The target was a response regulator receiver protein from Sphaerobacter, possibly just one domain of it.

Target sequence: MAGTRILVIDDDRSFIHHMQTALRGLGEVRVTTCGVDGLRTVEHWEPDVVMLDLLLHDVDGFTLLERLTGPDCRHRPAVLCLTDGLGAGMRHIRGTYWPVGTVVRTAPAHQLRRAVLHAASTRHRHLAAATA

Its site combined helices, loops and a little strand, with many charged side chains surrounding a few hydrophobic ones. The binder was an antibody Fv, numbered sequentially along each chain.

Starting design: VH: EVKLHQSGAELVNPGASVKISCKAPGYTYTLAGIEWVKQRPGHGLEWIGEIDASLKVINYNEKFKDKATFTADTSSNTAYMQLSSLTSDDSAVYYCAKKPFGYWGQGTTVTVSS VL: DIELTQSPSSMYASLGERVTITCKASQDIDNVLNWFQQKPGKSPKTLIYHASKLADGVPSRFSGSGSGQDYSLIISSLEFEDMGIYYCLQGEKLPQTFGGGTKLELK

This is the structural model for those sequences.
């Protein structure tokens, strides 16, 4: 097991299955189907990477993204926002000093895996620089 | 040291309501994750519920859903808990706490007289 | 609701002794467990979060361990200021629930 903890916050069953299959072997994958459960899992399980659908039914996805990457989150994961194409919602993200990226929902497995590994690596370098 | 500041002690009559405030210094939308806890002598600690003002989410412990009401005022960075239809069982010290940092308020003693 | 059973309910210990307080959950809580200290007349203070992580400003003589259903708070060398009541809290399932407390008194 690679030791990377990956949380997927998305309620689309077929996409969740695709992600679990695509990320197998990278580390431990957990899924939550709403933003409230996602935030609880971040606070308690402390994932390294969160894959986030911004179109959540229970909470505003951009508000959740800001919460996860801001100072009120003790354990801040790298966040990959799931997009349908051009990352159109990324212009609403406040602050750029914490790793936030995008990945296209329909990307093939190798691209999803690469995006996750890059996000985890970027987060690691960011944390190392903060302690130096 | 970061601390939550709660309103002062209350002496109230049975059947009345009381509203306890919990102010977070310097936290704007961080009222997200305010928890409320009840402590009676001999009964330990009980979780009343939580409010996340930024995500607009409230969760009540079922035991308290008809007793407690949570609100928040982000302009003053203050969370509130209202306790209604007070009885002697409601006499306790009430705490607010902030997740994920684990900061607690100093407590508010509510005494329900006869 | 998840029940937390703390042991012992009370104890006496001498300065410098190693103290262990246990908290057993009625089901697996996946390390979502916090420990608090409450001194007489004061509000609770968070000591440990996520079963084993030391909160800011808490002396290193405090530690937490465990997994699944079984958790422990350890004070490696008891000091006078450690007198009080210790509580565990699980946050894995709503409603969040506290253990019954362990009163620690010095000899």
């Amino acid at each position: 097991m690679a030791g990377t903890r990956i949380l997927v916050i998305d309620d689309d069953r077929s996409f969740i299955h695709h992600m679990q299959t695509a990320l197998r072997g990278l580390g431990e994958v957990r899924v939550t189907t709403c933003g409230v459960d996602g935030l609880r899992t971040v606070e308690h399980w402390e994932p390294d990477v969160v894959m986030l659908d911004l179109l959540l039914h229970d909470v505003d996805g951009f508000t959740l993204l800001e919460r996860l990457t801001g100072p009120d989150c003790r354990h801040r994961p790298a966040v990959l926002c799931l997009t349908d194409g051009l990352g159109a919602g990324m212009r609403h993200i406040r602050g750029t000093y914490w790793p936030v990226g995008t990945v296209v929902r329909t990307a093939p497995a190798h691209q999803l895996r690469r995006a996750v590994l890059h996000a985890a690596s970027t987060r690691h370098r960011h944390l190392a620089a903060a302690t130096a | 040291e970061v601390k939550l500041h709660q309103s002062g002690a209350e002496l109230v009559n049975p059947g009345a309501s009381v509203k306890i405030s919990c102010k977070a210094p310097g936290y704007t939308y961080t009222l997200a994750g305010i928890e409320w806890v009840k402590q009676r002598p001999g009964h330990g600690l009980e979780w009343i519920g939580e409010i996340d003002a930024s995500l607009k989410v409230i969760n009540y412990n079922e035991k308290f859903k008809d007793k407690a009401t949570f609100t928040a005022d982000t302009s003053s960075n203050t969370a509130y808990m209202q306790l209604s239809s007070l009885t002697s069982d409601d006499s306790a010290v009430y705490y607010c706490a902030k997740k994920p940092f684990g900061y607690w308020g100093q407590g508010t003693t509510v005494t329900v007289s006869s | 609701d998840i029940e937390l059973t703390q042991s012992p309910s009370s104890m006496y210990a001498s300065l410098g002794e190693r103290v262990t307080i246990t908290c057993k959950a009625s089901q697996d809580i996946d390390n979502v467990l916090n420990w608090f200290q409450q001194k007489p007349g004061k509000s609770p203070k968070t000591l440990i979060y996520h079963a084993s992580k030391l909160a800011d400003g808490v002396p290193s003589r405090f530690s937490g361990s465990g997994s699944g259903q079984d958790y422990s708070l350890i004070i490696s060398s008891l000091e006078f200021e450690d007198m009080g009541i210790y509580y565990c809290l699980q946050g894995e399932k709503l409603p969040q629930t506290f253990g019954g407390g362990t009163k620690l008194e010095l000899k």

All structures and binding effects here were computed rather than measured, and the predictions may be mistaken. Each candidate was built from, and compared with, the best design so far, called the incumbent.

## Candidate 1

Heavy-chain p.Leu55Tyr was predicted to diminish binding sharply. In CDR-H2, leucine had nestled against target Val59, Thr63 and Leu64. The variant could not be placed reliably, but tyrosine's bulky, polar-tipped ring may have fitted this largely hydrophobic patch poorly.

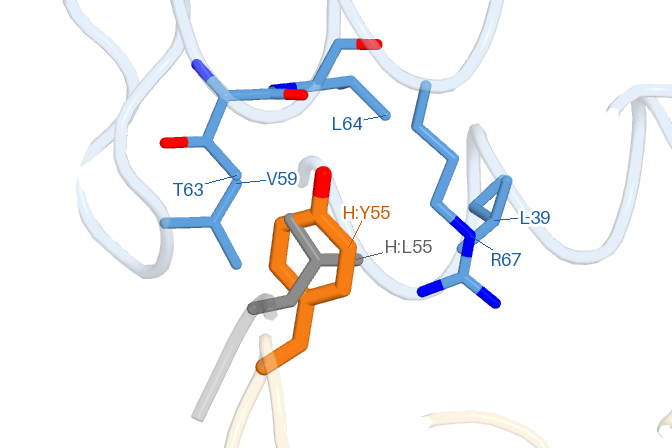
Heavy-chain p.Leu55Tyr near target Val59, Thr63 and Leu64, with the old side chain gray, the new one orange and target residues blue. Only one of the repeated predictions is pictured each time, with dashes for its possible hydrogen bonds; the text counts only contacts that most of the models share.

## Candidate 2

The CDR-H1 edit, heavy-chain p.Tyr29Phe, was predicted to diminish binding. Tyrosine had only grazed target Asp72, and the variant's position was uncertain, so the contacts did not explain why losing a hydroxyl mattered.

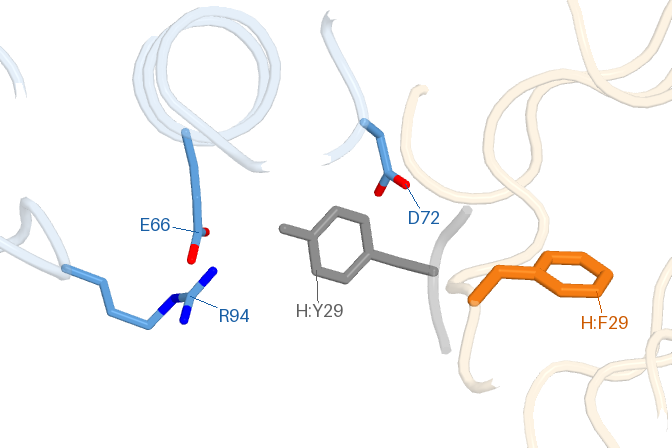
Heavy-chain p.Tyr29Phe overlaid on the earlier pose, near target Glu66 and Asp72.

## Candidate 3

With light-chain p.Tyr49Ala, predicted binding diminished. This framework tyrosine had rested against target Arg74. No dependable complex emerged, but alanine presumably could not replace the broad face an aromatic ring offers arginine.

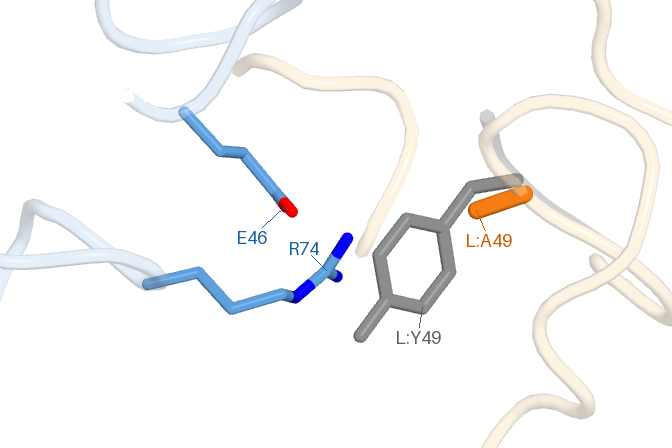
Light-chain p.Tyr49Ala overlaid on the earlier pose, near target Glu46 and Arg74.

## Candidate 4

Light-chain p.Tyr49Gly and p.Glu92Gln together were predicted to diminish binding. The ring beside target Arg74 was again removed. Light-chain Glu92, in CDR-L3, had hydrogen-bonded to target Arg40 through its backbone, which glutamine could in principle also do. The missing ring was thus a plausible cause, although the pose was unreliable and the edits were not separated.

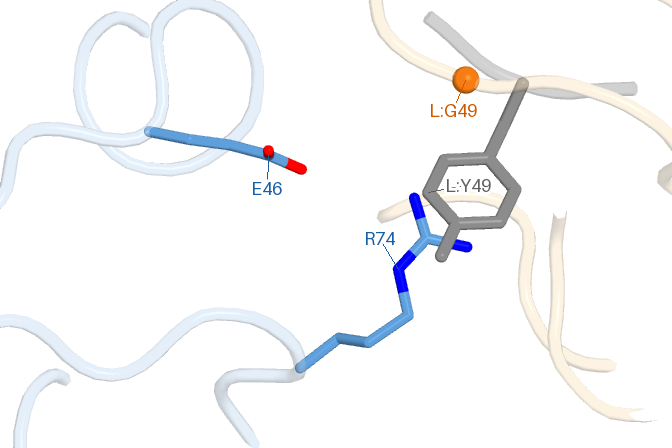
Light-chain p.Tyr49Gly near target Glu46 and Arg74.

## Candidate 5

Pairing heavy-chain p.Asp52Gln with p.Ser54Trp was predicted to diminish binding greatly. In CDR-H2, the aspartate had formed a salt bridge with target Arg67, while the serine had brushed target Thr63 and Arg67. Lost charge, added bulk or both could have been responsible; no trustworthy pose was available.

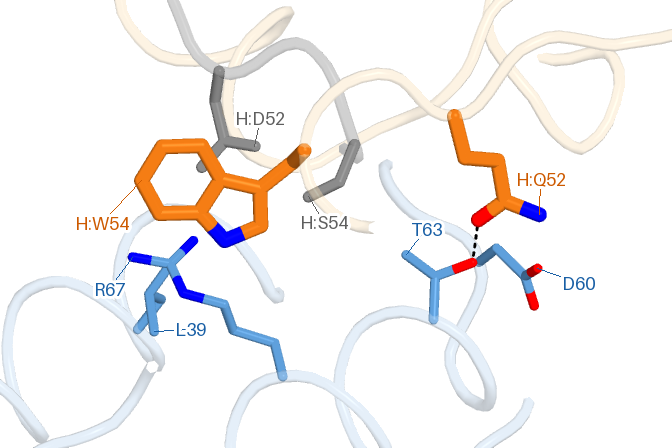
Heavy-chain p.Asp52Gln and p.Ser54Trp near target Thr63 and Arg67.

## Candidate 6

Heavy-chain p.Thr30Ile was predicted to diminish binding severely. The CDR-H1 threonine had lain against target Asp72. The new arrangement was unclear, but a larger, wholly nonpolar side chain may have been a poor neighbor for a carboxylate.

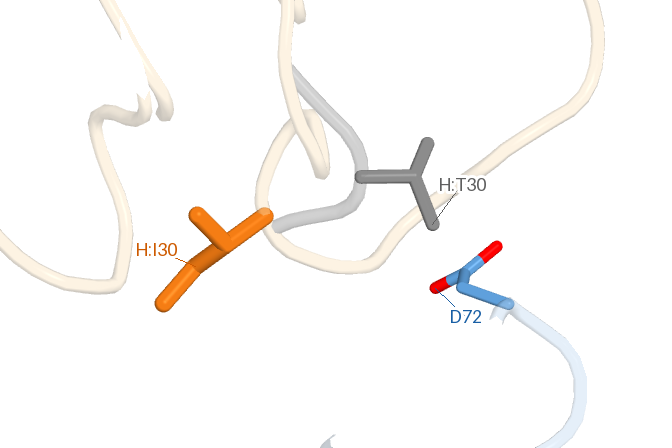
Heavy-chain p.Thr30Ile overlaid on the earlier pose, beside target Asp72.

## Candidate 7

Heavy-chain p.Thr30His was predicted to diminish binding. Histidine is polar, yet it too yielded no reliable pose. Both replacements were larger than threonine, suggesting limited room beside target Asp72.

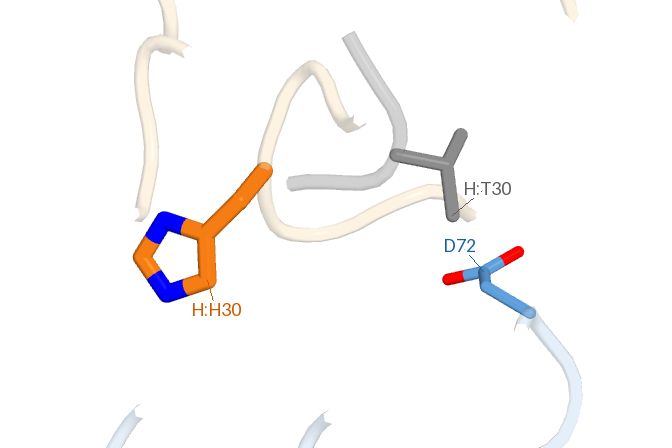
Heavy-chain p.Thr30His overlaid on the earlier pose, beside target Asp72.

## Candidate 8

For heavy-chain p.Lys98Arg with p.Phe101Met, predicted binding diminished steeply. Both CDR-H3 residues had met target Asp72, the lysine lightly and the phenylalanine more closely. Enlarging the cation or losing the ring may have disturbed this fit, but the uncertain structure could not show which. The starting design remained the incumbent.

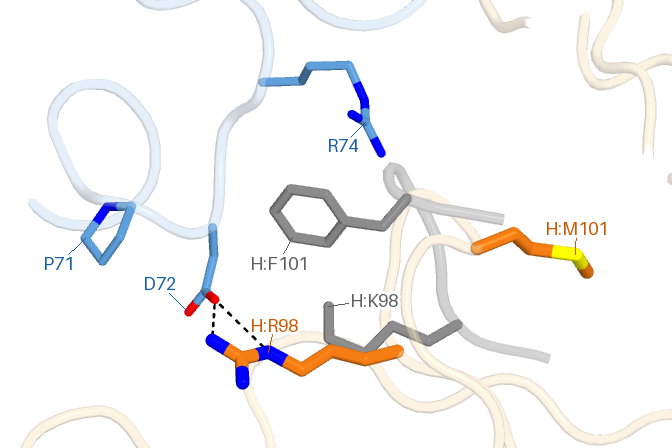
Heavy-chain p.Lys98Arg and p.Phe101Met near target Pro71, Asp72 and Arg74.

## Candidate 9

Heavy-chain p.Pro100Glu was predicted to boost binding, and this candidate became the incumbent. The CDR-H3 proline had contacted target Asp72 and Arg74, with a backbone hydrogen bond to the latter. Glutamate instead hydrogen-bonded to the backbone of target Arg74 and lay against target Glu43, despite their like charges.

Heavy-chain Lys99 gained a salt bridge with target Glu43. Light-chain His50 traded its hydrogen bond to the backbone of target His44 for bonds to the Glu43 backbone and to Glu46. Removing proline's constraint may have let the interface settle into a network that outweighed the repulsion.

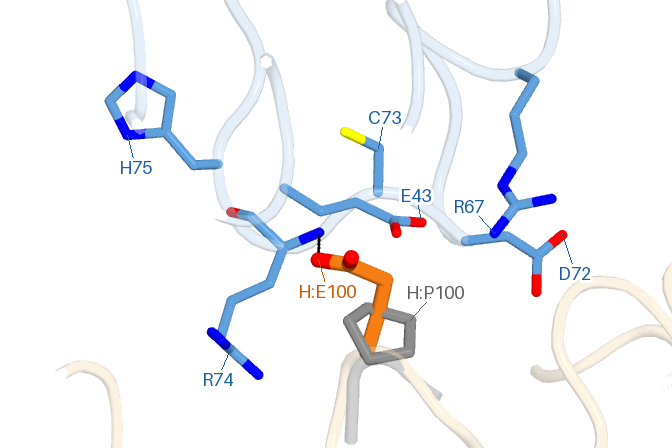
Heavy-chain p.Pro100Glu near target Glu43, Asp72 and Arg74.

## Candidate 10

Heavy-chain p.Ser54Phe was predicted to leave binding essentially unchanged and was not kept. Where serine had made only glancing contact, phenylalanine leaned on target Thr63, Glu66 and Arg67. Heavy-chain Leu55 gained contact with target Arg67 but lost Val59, and heavy-chain Lys99 lost its salt bridge with target Glu43. Gains and losses apparently canceled.

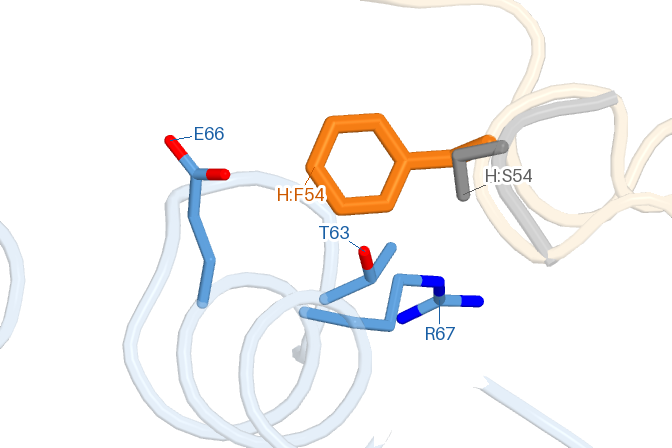
Heavy-chain p.Ser54Phe near target Thr63, Glu66 and Arg67.

## Candidate 11

Together, heavy-chain p.Lys99Arg and light-chain p.Ala55Glu were predicted to boost binding, and both were carried forward. In CDR-H3, arginine kept lysine's salt bridge with target Glu43, though it approached the like-charged target Arg40 and Arg67. In CDR-L2, alanine had made no steady contact, whereas glutamate formed a salt bridge with target Arg74.

Target Arg40 also gained a salt bridge with heavy-chain Glu50 and lost its hydrogen bond to the light-chain Glu92 backbone. Better charge pairing probably helped, but neither edit could be credited alone.

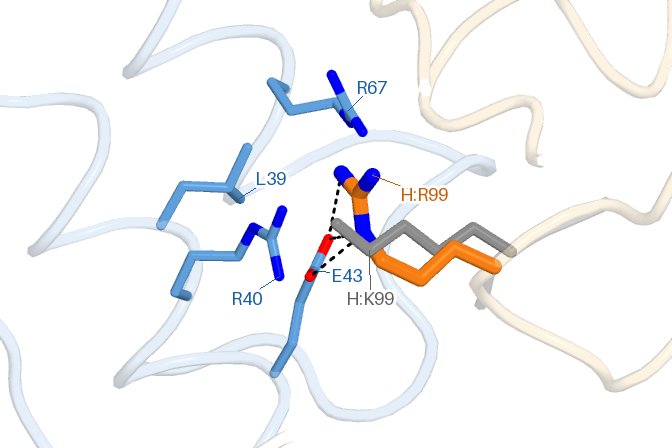
Heavy-chain p.Lys99Arg near target Arg40, Glu43 and Arg67.

## Candidate 12

Combining heavy-chain p.Leu55Val and light-chain p.Glu55Tyr was predicted to diminish binding. The shorter valine kept target Val59 and touched Arg67, but lost leucine's contacts with Thr63 and Leu64. Tyrosine lay against target Arg74 without glutamate's salt bridge. Either loss could have accounted for the decline, and both edits were discarded.

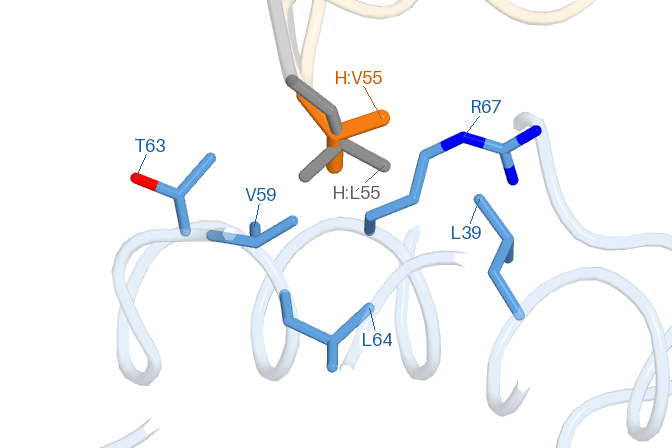
Heavy-chain p.Leu55Val near target Val59, Thr63, Leu64 and Arg67.

## Candidate 13

Heavy-chain p.Ser54Gln was predicted to boost binding and joined the incumbent. By this stage the serine hydrogen-bonded to target Arg67; glutamine preserved that bond and also packed against the arginine. Heavy-chain Glu100 regained its hydrogen bond to the backbone of target Arg74. Since phenylalanine's packing had brought no net gain, combining reach with hydrogen bonding seemed to matter.

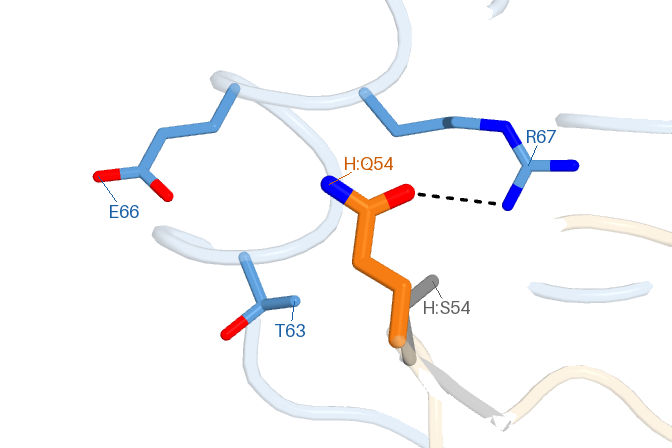
Heavy-chain p.Ser54Gln near target Thr63, Glu66 and Arg67.

## Candidate 14

Heavy-chain p.Gly102Arg plus light-chain p.Lys53Gln was predicted to diminish binding, so neither was kept. The CDR-H3 glycine had scarcely touched target Arg74. Arginine hydrogen-bonded to the backbone of target Asp72 but pressed its positive charge against Arg74. In CDR-L2, glutamine lost lysine's salt bridge with target Glu46.

Heavy-chain Glu50 lost its salt bridge with target Arg40, and heavy-chain Glu100 lost both a salt bridge and a hydrogen bond with target Arg74. New contacts from heavy-chain Arg99 and light-chain Gly91 apparently did not compensate.

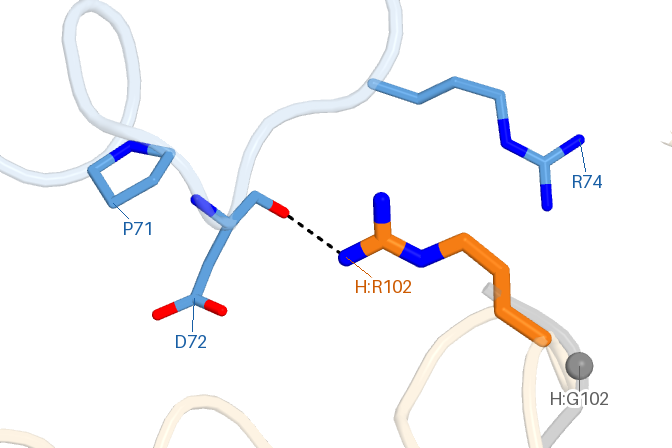
Heavy-chain p.Gly102Arg near target Pro71, Asp72 and Arg74.

## The final design

Candidate 13 was the overall best, carrying heavy-chain p.Ser54Gln, p.Lys99Arg and p.Pro100Glu with light-chain p.Ala55Glu. It was predicted to bind far better than the starting design, with moderate confidence in the modelled interface.

Final design: VH: EVKLHQSGAELVNPGASVKISCKAPGYTYTLAGIEWVKQRPGHGLEWIGEIDAQLKVINYNEKFKDKATFTADTSSNTAYMQLSSLTSDDSAVYYCAKREFGYWGQGTTVTVSS VL: DIELTQSPSSMYASLGERVTITCKASQDIDNVLNWFQQKPGKSPKTLIYHASKLEDGVPSRFSGSGSGQDYSLIISSLEFEDMGIYYCLQGEKLPQTFGGGTKLELK

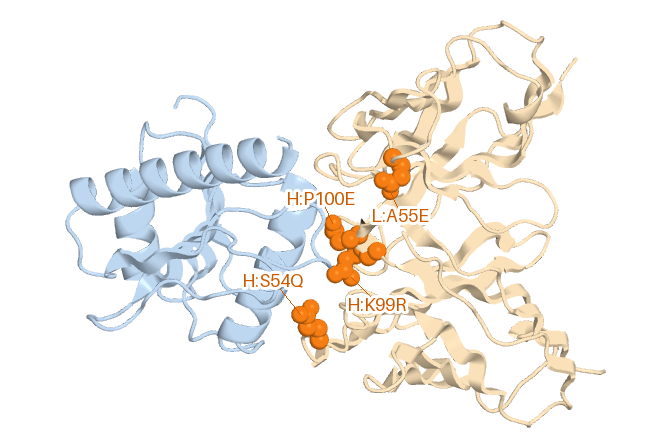
The final complex, with the target pale blue, the binder pale orange and side chains differing from the start as orange spheres.

The predictions favored complementary charges across the site. Target Arg74 was met by acids at heavy-chain 100 and light-chain 55, and by aromatic rings at light-chain 49 and heavy-chain 101. Target Arg67 paired with heavy-chain Asp52 and the long, polar Gln54, and target Arg40 with heavy-chain Glu50. Target Glu43, Asp72 and Glu46 took positive partners at heavy-chain 99, heavy-chain 98 and light-chain 53, respectively, although several of these pairings were never tested alone.

The predictions also favored a medium-sized aliphatic leucine at heavy-chain 55 for target Val59, Thr63 and Leu64, with heavy-chain Tyr29 and the small Thr30 retained beside target Asp72. They argued against extra bulk at heavy-chain 30 or 55 and removal of the light-chain 49 ring. More tentatively, they disfavored neutralizing salt-bridge partners or placing a positive charge beside target Arg74.